User: A histidine sits on one strand of my target, bovine NFATC1 (nuclear factor of activated T-cells, cytoplasmic 1). What does this protein want from an antibody Fv?

Target: PSLPALDWQLPSHSGPYELRIEVQPKSHHRAHYETEGSRGAVKASAGGHPSVQLHGYVESEPLTLQLFIGTADDRLLRPHAFYQVHRITGKTVSTASHEAVVCSTKVLEIPLLPENNMRATIDCAGILKLRNSDIELRKGETDIGRKNTRVRLVFRVHIPQPNGRTLSLQVASNPIECSQRSA

Starting Fv: VH: QVQLQESGPGLVKPSETLSLTCTVSGGSISSYYVHWVRQAPGKGLEWLGVIYYSGSTDYNTPFTSRLTISVDTSKNQFSLKLSSVTAADTAVYYCARGYRYPWSGYFDYWGQGTLVTVSS VL: EIVLTQSPDFQSVTPKEKVTITCRASQSIGSSIHWYQQKPDQSPKLLIKYASQSFSGIPSRFSGSGSGTDFTLTINSLEAEDAATYYCHQSSSLPYTFGQGTKLEIK

Structure prediction before any mutation:
Amino acid sequence: PSLPALDWQLPSHSGPYELRIEVQPKSHHRAHYETEGSRGAVKASAGGHPSVQLHGYVESEPLTLQLFIGTADDRLLRPHAFYQVHRITGKTVSTASHEAVVCSTKVLEIPLLPENNMRATIDCAGILKLRNSDIELRKGETDIGRKNTRVRLVFRVHIPQPNGRTLSLQVASNPIECSQRSA
Amino acid sequence: QVQLQESGPGLVKPSETLSLTCTVSGGSISSYYVHWVRQAPGKGLEWLGVIYYSGSTDYNTPFTSRLTISVDTSKNQFSLKLSSVTAADTAVYYCARGYRYPWSGYFDYWGQGTLVTVSS
Amino acid sequence: EIVLTQSPDFQSVTPKEKVTITCRASQSIGSSIHWYQQKPDQSPKLLIKYASQSFSGIPSRFSGSGSGTDFTLTINSLEAEDAATYYCHQSSSLPYTFGQGTKLEIK
Repeated sequence: PSLPALDWQLPSHSGPYELRIEVQPKSHHRAHYETEGSRGAVKASAGGHPSVQLHGYVESEPLTLQLFIGTADDRLLRPHAFYQVHRITGKTVSTASHEAVVCSTKVLEIPLLPENNMRATIDCAGILKLRNSDIELRKGETDIGRKNTRVRLVFRVHIPQPNGRTLSLQVASNPIECSQRSA
Repeated sequence: QVQLQESGPGLVKPSETLSLTCTVSGGSISSYYVHWVRQAPGKGLEWLGVIYYSGSTDYNTPFTSRLTISVDTSKNQFSLKLSSVTAADTAVYYCARGYRYPWSGYFDYWGQGTLVTVSS
Repeated sequence: EIVLTQSPDFQSVTPKEKVTITCRASQSIGSSIHWYQQKPDQSPKLLIKYASQSFSGIPSRFSGSGSGTDFTLTINSLEAEDAATYYCHQSSSLPYTFGQGTKLEIK
């Protein structure tokens, strides 16, 4: 089955279902290049990590939450040209995840489990800055007059329906500034 | 119909590397994950690790230093390499699949298994 | 790591009888447990997913129940072809783990 393209605009609520970010990320996260050491997972303002919950889902089968790095501008939400999500692993990470690539965009896939009330703690996601040689600009996009260092965490879930179709929801976080400046 | 088939040498000498291939036919390889599970003669099942279509992996703790699981998406093939083998690594090795969407924790299809004997 | 303990390890049973196999998890796993049947010289075959959901094509005599830490696979009216080893499998957290197995033989 074909899933919506990552640049399609999807609602956060449909029918009985709502995908919500229960705990938002901090407004700043210093991203790293692939050749640098990781800067760790994105954190929440009050400590801990962001969290996302699917409300209204009452079945016993887990679902897959997608996470990718999106644009923070006001026009359209789409995969960010300069930043990609990076999988964080290790003893301090409790949330299972794996990376996938969808049309040149890295996506983390994270289980939403009924035993956790369909809520995931996002302790497994960092932000990688692409090198200029790896950047693929969208048609019509320019860097002139823009600083393109702000991102959002974009979450998607795809819910199978009885009629065989799939209902897709999307929610984006508050903006995150990824430049090296601490303010 | 989806089929998984393991292949590789049935006899490996101690201290050498065990190398197996899982070939997947039928269905879209991008829709699922491949797990490796082994079973020593007369013993139960032991989960070794998983590889995702992207090449990301998770390994069972005892194997993190010796196990490499990889994928060649152009050939619909997954590979397992286990280095520095001993007699304790003698087992039937299976590949098995789970799904990405929705996330399946269960393995709906298993390969037929291939016995690997570690002996001098 | 989550340990799954099955009971019994072995049982010799008569056709048409009801068989119950239990699986206990060392910590709560919700319903993230699955049951497989393995006949001699064959690969495992999925019977029950997520504690109680029958997989496609599985005979109705197989059923599962439980949540949290205690789970049961039941075979109502055992048939001769059910002679096999049965395993439970948890997918609540990595690493995935299996129970030690329960071998059923026909008298």

Reply: All structures and outcomes here are computed rather than measured, so real binding may differ. The starting Fv has no reliable placement on the target. Numbering is sequential along each chain, and binder residues are marked VH or VL.

User: The first step is VH Tyr53Trp in CDR-H2 with VH Pro102Asp in CDR-H3. What happens?

Reply: Neither old residue has a contact that can be trusted. The modelled interaction stays just as poor, with the placement still uncertain, so the start remains the running best.

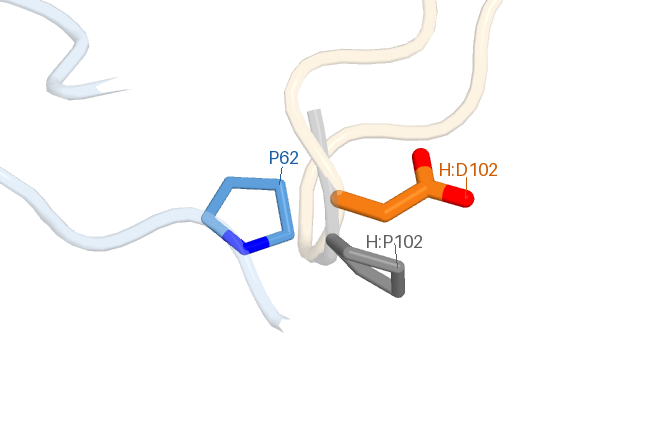
VH Pro102Asp near target Pro62, with the old binder laid onto the new pose, the old side chain gray, the new one orange and the target blue. In every panel, a dashed line is a polar contact in that particular model; the text goes by what most predictions agree on, which may be fewer bonds.

User: And VH Pro102Asp with VL Ser91Tyr in CDR-L3?

Reply: The proline and serine have no definite partners. By the model, the variant is no more likely to bind. It finds no settled position and is dropped.

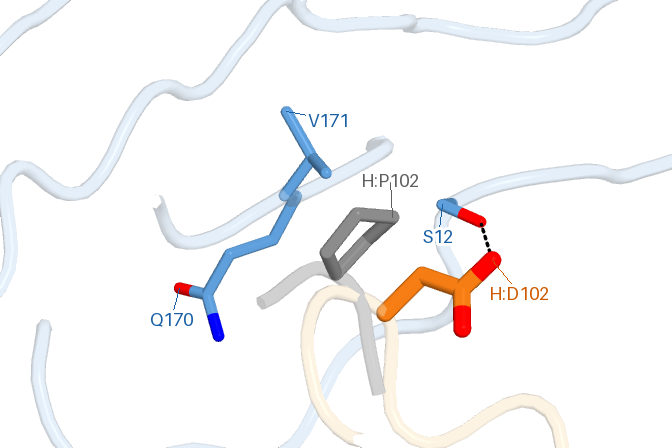
VH Pro102Asp with target Ser12, Gln170 and Val171, the old binder overlaid on the new pose.

User: What about VH Ser31Tyr in CDR-H1 with VH Pro102Asp?

Reply: The old contacts are again unknown, and predicted affinity does not move. The Fv remains unplaced despite the added ring, and neither replacement is kept.

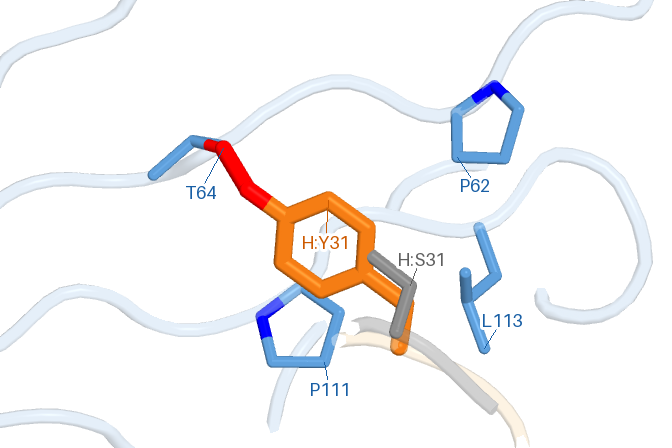
VH Ser31Tyr with target Pro62, Thr64, Pro111 and Leu113, the old binder overlaid on the new pose.

User: Suppose VH Pro102Asp comes with VL Tyr96Arg in CDR-L3.

Reply: Neither original side chain can be located against the target. The pair is computed to be neutral and is set aside, its new charges finding no dependable partners.

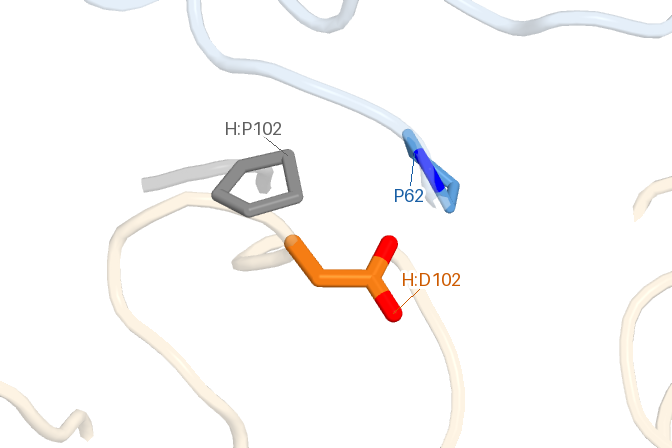
VH Pro102Asp beside target Pro62, with the old binder superposed on the new pose.

User: How do VH Tyr99Leu and VH Pro102Asp fare together?

Reply: Both sit in CDR-H3, which has no established contacts. Predicted binding is as poor as before and the placement as doubtful, so the start stands.

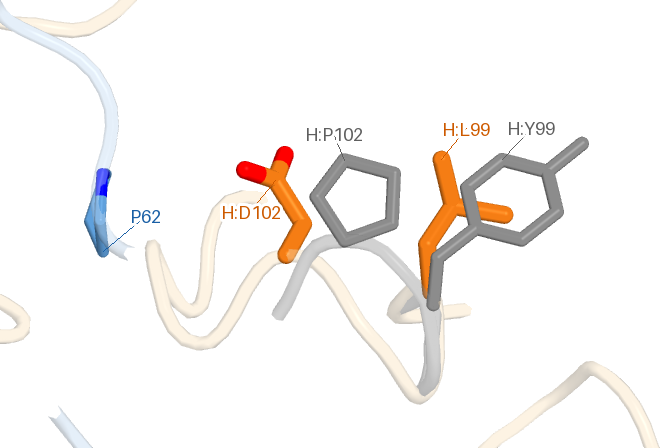
VH Pro102Asp and VH Tyr99Leu near target Pro62, the old binder overlaid on the new pose.

User: And VH Val50Trp in CDR-H2 with VH Pro102Asp?

Reply: The valine, like the proline, has no clear partner. The modelled interaction is equally poor, though this variant becomes the running best and both replacements carry forward. It still lacks a credible pose, so no contact suggests a real gain.

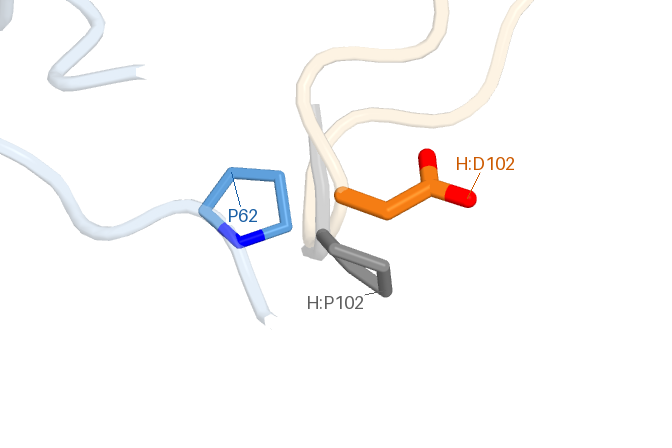
VH Pro102Asp near target Pro62, with the old binder superposed on the new pose.

User: From there, what do VL Ser32Asn in CDR-L1 and VL Ser92Tyr in CDR-L3 do?

Reply: Neither serine has an assignable contact. The replacements are predicted to be neither helpful nor harmful. The position stays unresolved, and they are dropped.

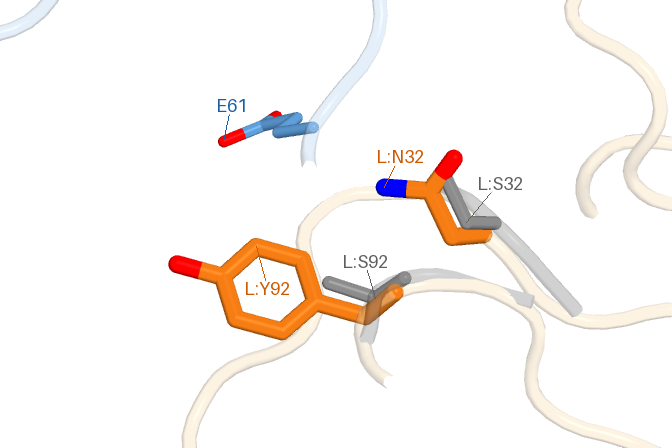
VL Ser32Asn and VL Ser92Tyr with target Glu61, the old binder overlaid on the new pose.

User: What about reverting with VH Trp50Val and adding VL Ser92Trp?

Reply: What the outgoing tryptophan and serine touch is unknown. Predicted affinity stays low, no convincing pose appears, and the running best is unchanged.

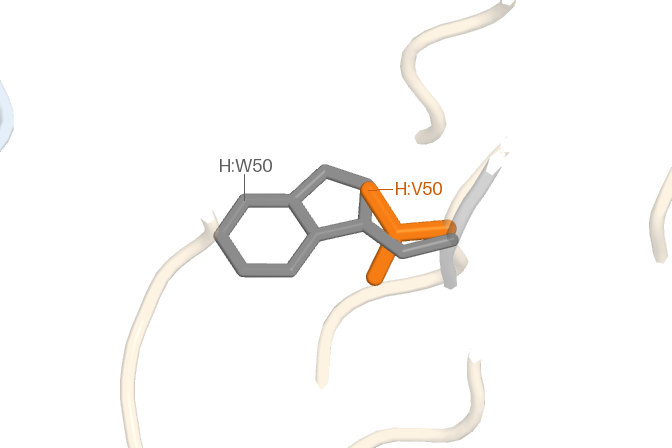
VH Trp50Val, with the old binder overlaid on the new pose and no target residue near enough to draw.

User: This step combines VH Trp50Val and VH Ser56Asp in CDR-H2 with VH Ser104Arg and VH Gly105Ala in CDR-H3. What follows?

Reply: None of the old residues has a reliable contact. The modelled interaction gets far stronger, and all four replacements enter the running best.

The Fv now has a defined position. VH Asp56 rests against target Arg87 and His98 and hydrogen-bonds to the backbone of target Glu99. VH Arg104 forms a salt bridge with target Glu115, lies against target Pro62 and hydrogen-bonds to the backbone of target Ser60. VH Val50 and Ala105 make no lasting contact.

Matching charges at separate spots probably fix the orientation, with an acid near the target's arginine and a base at its glutamate. Still, the replacements come together, so none can take sole credit.

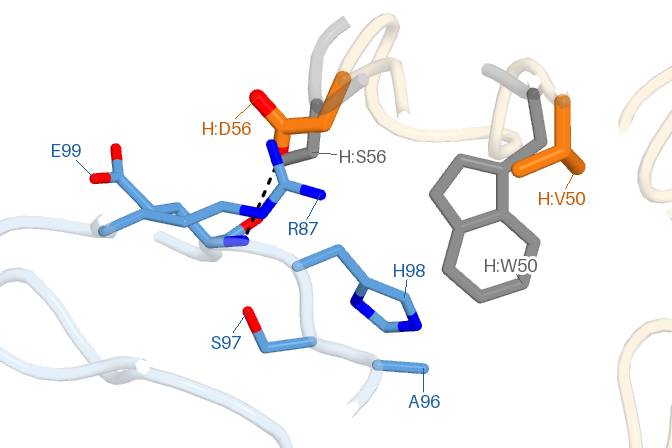
VH Ser56Asp and VH Trp50Val with target Arg87, Ala96, Ser97, His98 and Glu99.

User: What of VH Tyr101Ser in CDR-H3 with VL Ser91Tyr?

Reply: Neither old residue touches the target consistently. Predicted affinity rises sharply, and both replacements are kept.

VL Tyr91 lies against target Leu113 and Glu115 and hydrogen-bonds to that glutamate, while VH Ser101 only grazes target Pro62. Elsewhere, VH Tyr33 gains contact with target His98, and VL Ser32 loses its hydrogen bond to target Glu115.

Tyrosine plausibly suits this patch by offering a ring to the leucine and a hydroxyl to the acid, though removing bulk from CDR-H3 may also matter. VL Ser91Tyr brings no gain in the second step, so any benefit seems to depend on the rest of the binder.

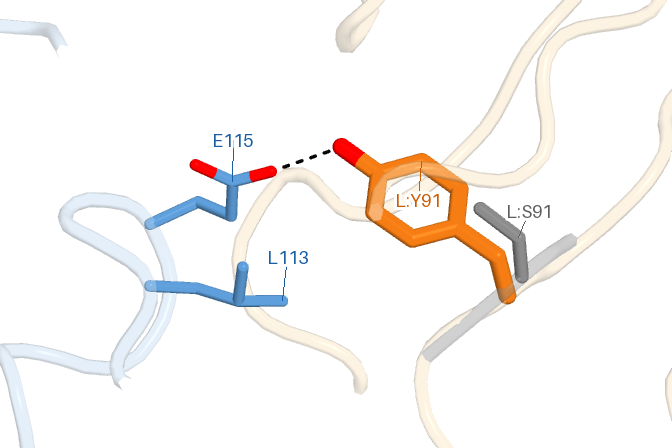
VL Ser91Tyr with target Leu113 and Glu115.

User: And VL Gln53Lys in CDR-L2 with VL Ser92Tyr?

Reply: The glutamine has no steady partner, and the serine just brushes target Ser94 and Asn116. The pair is predicted to be harmless but about level with the running best, and is not kept.

VL Tyr92 settles against target Asn116, while VL Lys53 engages nothing consistently. VL Ser93 gains contact with target Ser94, but VH Tyr33 loses its packing against target His98, so gains and losses may cancel.

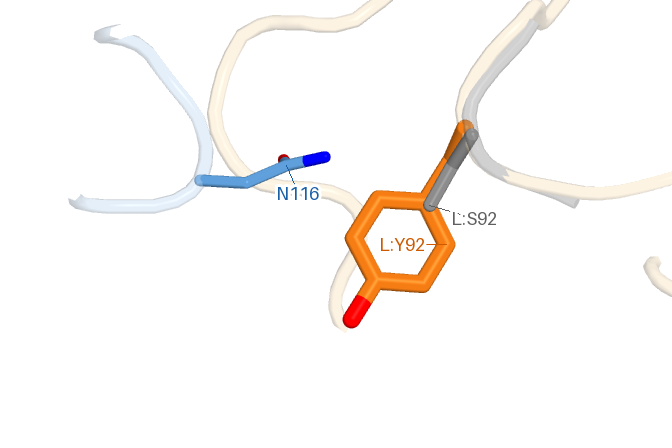
VL Ser92Tyr with target Asn116.

User: What if VL Ser32Asn accompanies VL Gln53Lys and VL Ser92Tyr?

Reply: VL Ser32 only skims target Glu115 and Asn116, and the other two start as before. The modelled interaction hardly changes, so the running best stays.

VL Asn32 hydrogen-bonds to target Asn116 and VL Tyr92 leans on it, with VL Lys53 still unengaged. Contacts with this polar side chain may do little more than replace those it makes with water.

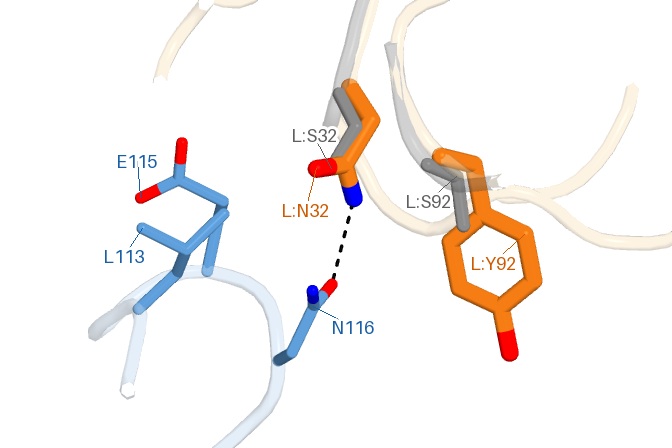
VL Ser32Asn and VL Ser92Tyr with target Leu113, Glu115 and Asn116.

User: What does VH Asp56Trp do alone?

Reply: The aspartate touches target Arg87 and His98 and hydrogen-bonds to the backbone of target Glu99. With tryptophan, the Fv is far less likely to bind, by the model, so the aspartate stays.

The variant loses its defined pose altogether. A bulky, uncharged ring can neither complement the arginine nor accept a hydrogen bond as a carboxylate does, and it may crowd the site. This isolated replacement shows that the position matters in the predictions, without separating charge from size.

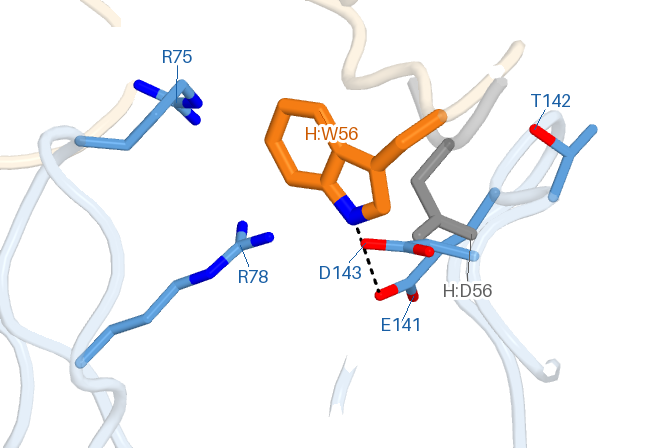
VH Asp56Trp with target Arg75, Arg78, Glu141, Thr142 and Asp143, the old binder overlaid on the new pose.

User: How about VL Gln53Lys with VL Tyr96Trp?

Reply: The glutamine has no steady contact, and the tyrosine scarcely reaches target Ala96. This step is computed to be slightly favorable, and both replacements carry forward.

VL Trp96 now sits against target Ala96, its larger ring probably closing the gap to that small side chain. VL Lys53 still has no regular partner, making the tryptophan the likelier contributor, although no variant isolates it.

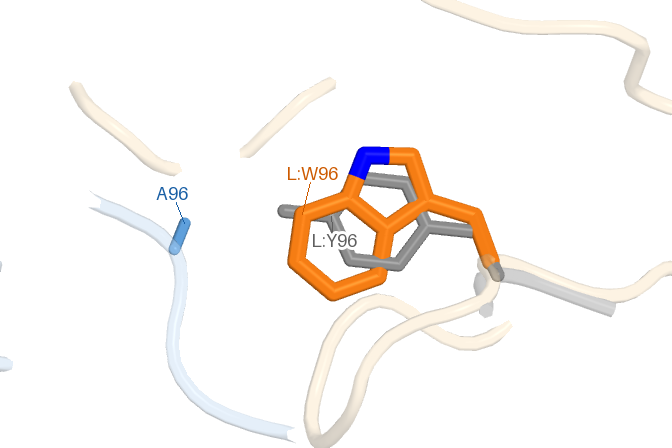
VL Tyr96Trp with target Ala96.

User: Which design is best overall?

Reply: The one from that step: VH: QVQLQESGPGLVKPSETLSLTCTVSGGSISSYYVHWVRQAPGKGLEWLGVIYYSGDTDYNTPFTSRLTISVDTSKNQFSLKLSSVTAADTAVYYCARGYRSDWRAYFDYWGQGTLVTVSS VL: EIVLTQSPDFQSVTPKEKVTITCRASQSIGSSIHWYQQKPDQSPKLLIKYASKSFSGIPSRFSGSGSGTDFTLTINSLEAEDAATYYCHQYSSLPWTFGQGTKLEIK

It carries VH Ser56Asp, Tyr101Ser, Pro102Asp, Ser104Arg and Gly105Ala, plus VL Gln53Lys, Ser91Tyr and Tyr96Trp. Its predicted binding is far better than the starting Fv's, and its interface is modelled with confidence.

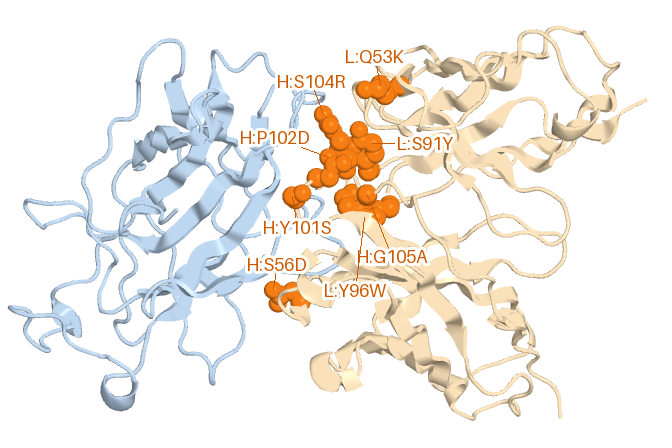
The whole final complex, with the target pale blue, the binder pale orange and side chains that differ from the start as orange spheres.

User: So what does this target want from a binder?

Reply: The predictions favor charged anchors with aromatic packing between them. Target Arg87 suits small acids, with VH Asp56 against it and VH Asp58 forming a salt bridge. Target Glu115 suits the long, basic VH Arg104 and the hydroxyl of VL Tyr91, which also covers target Leu113.

The strand histidine, target His98, is surrounded by aromatics present from the start: VH Tyr33, Tyr52, Tyr53 and Trp103. That tryptophan also lies across target Glu109, Ile110 and Pro111 and hydrogen-bonds to target Thr64. Target Ala96 takes the nonpolar VL Trp96 and Leu94, and the leucine's backbone hydrogen-bonds to that of target Ser94.

Above all, the predictions argue against trading VH Asp56 for a bulky ring. They also show little return from building contacts around target Asn116, or from adding aromatics to an Fv that is not yet anchored.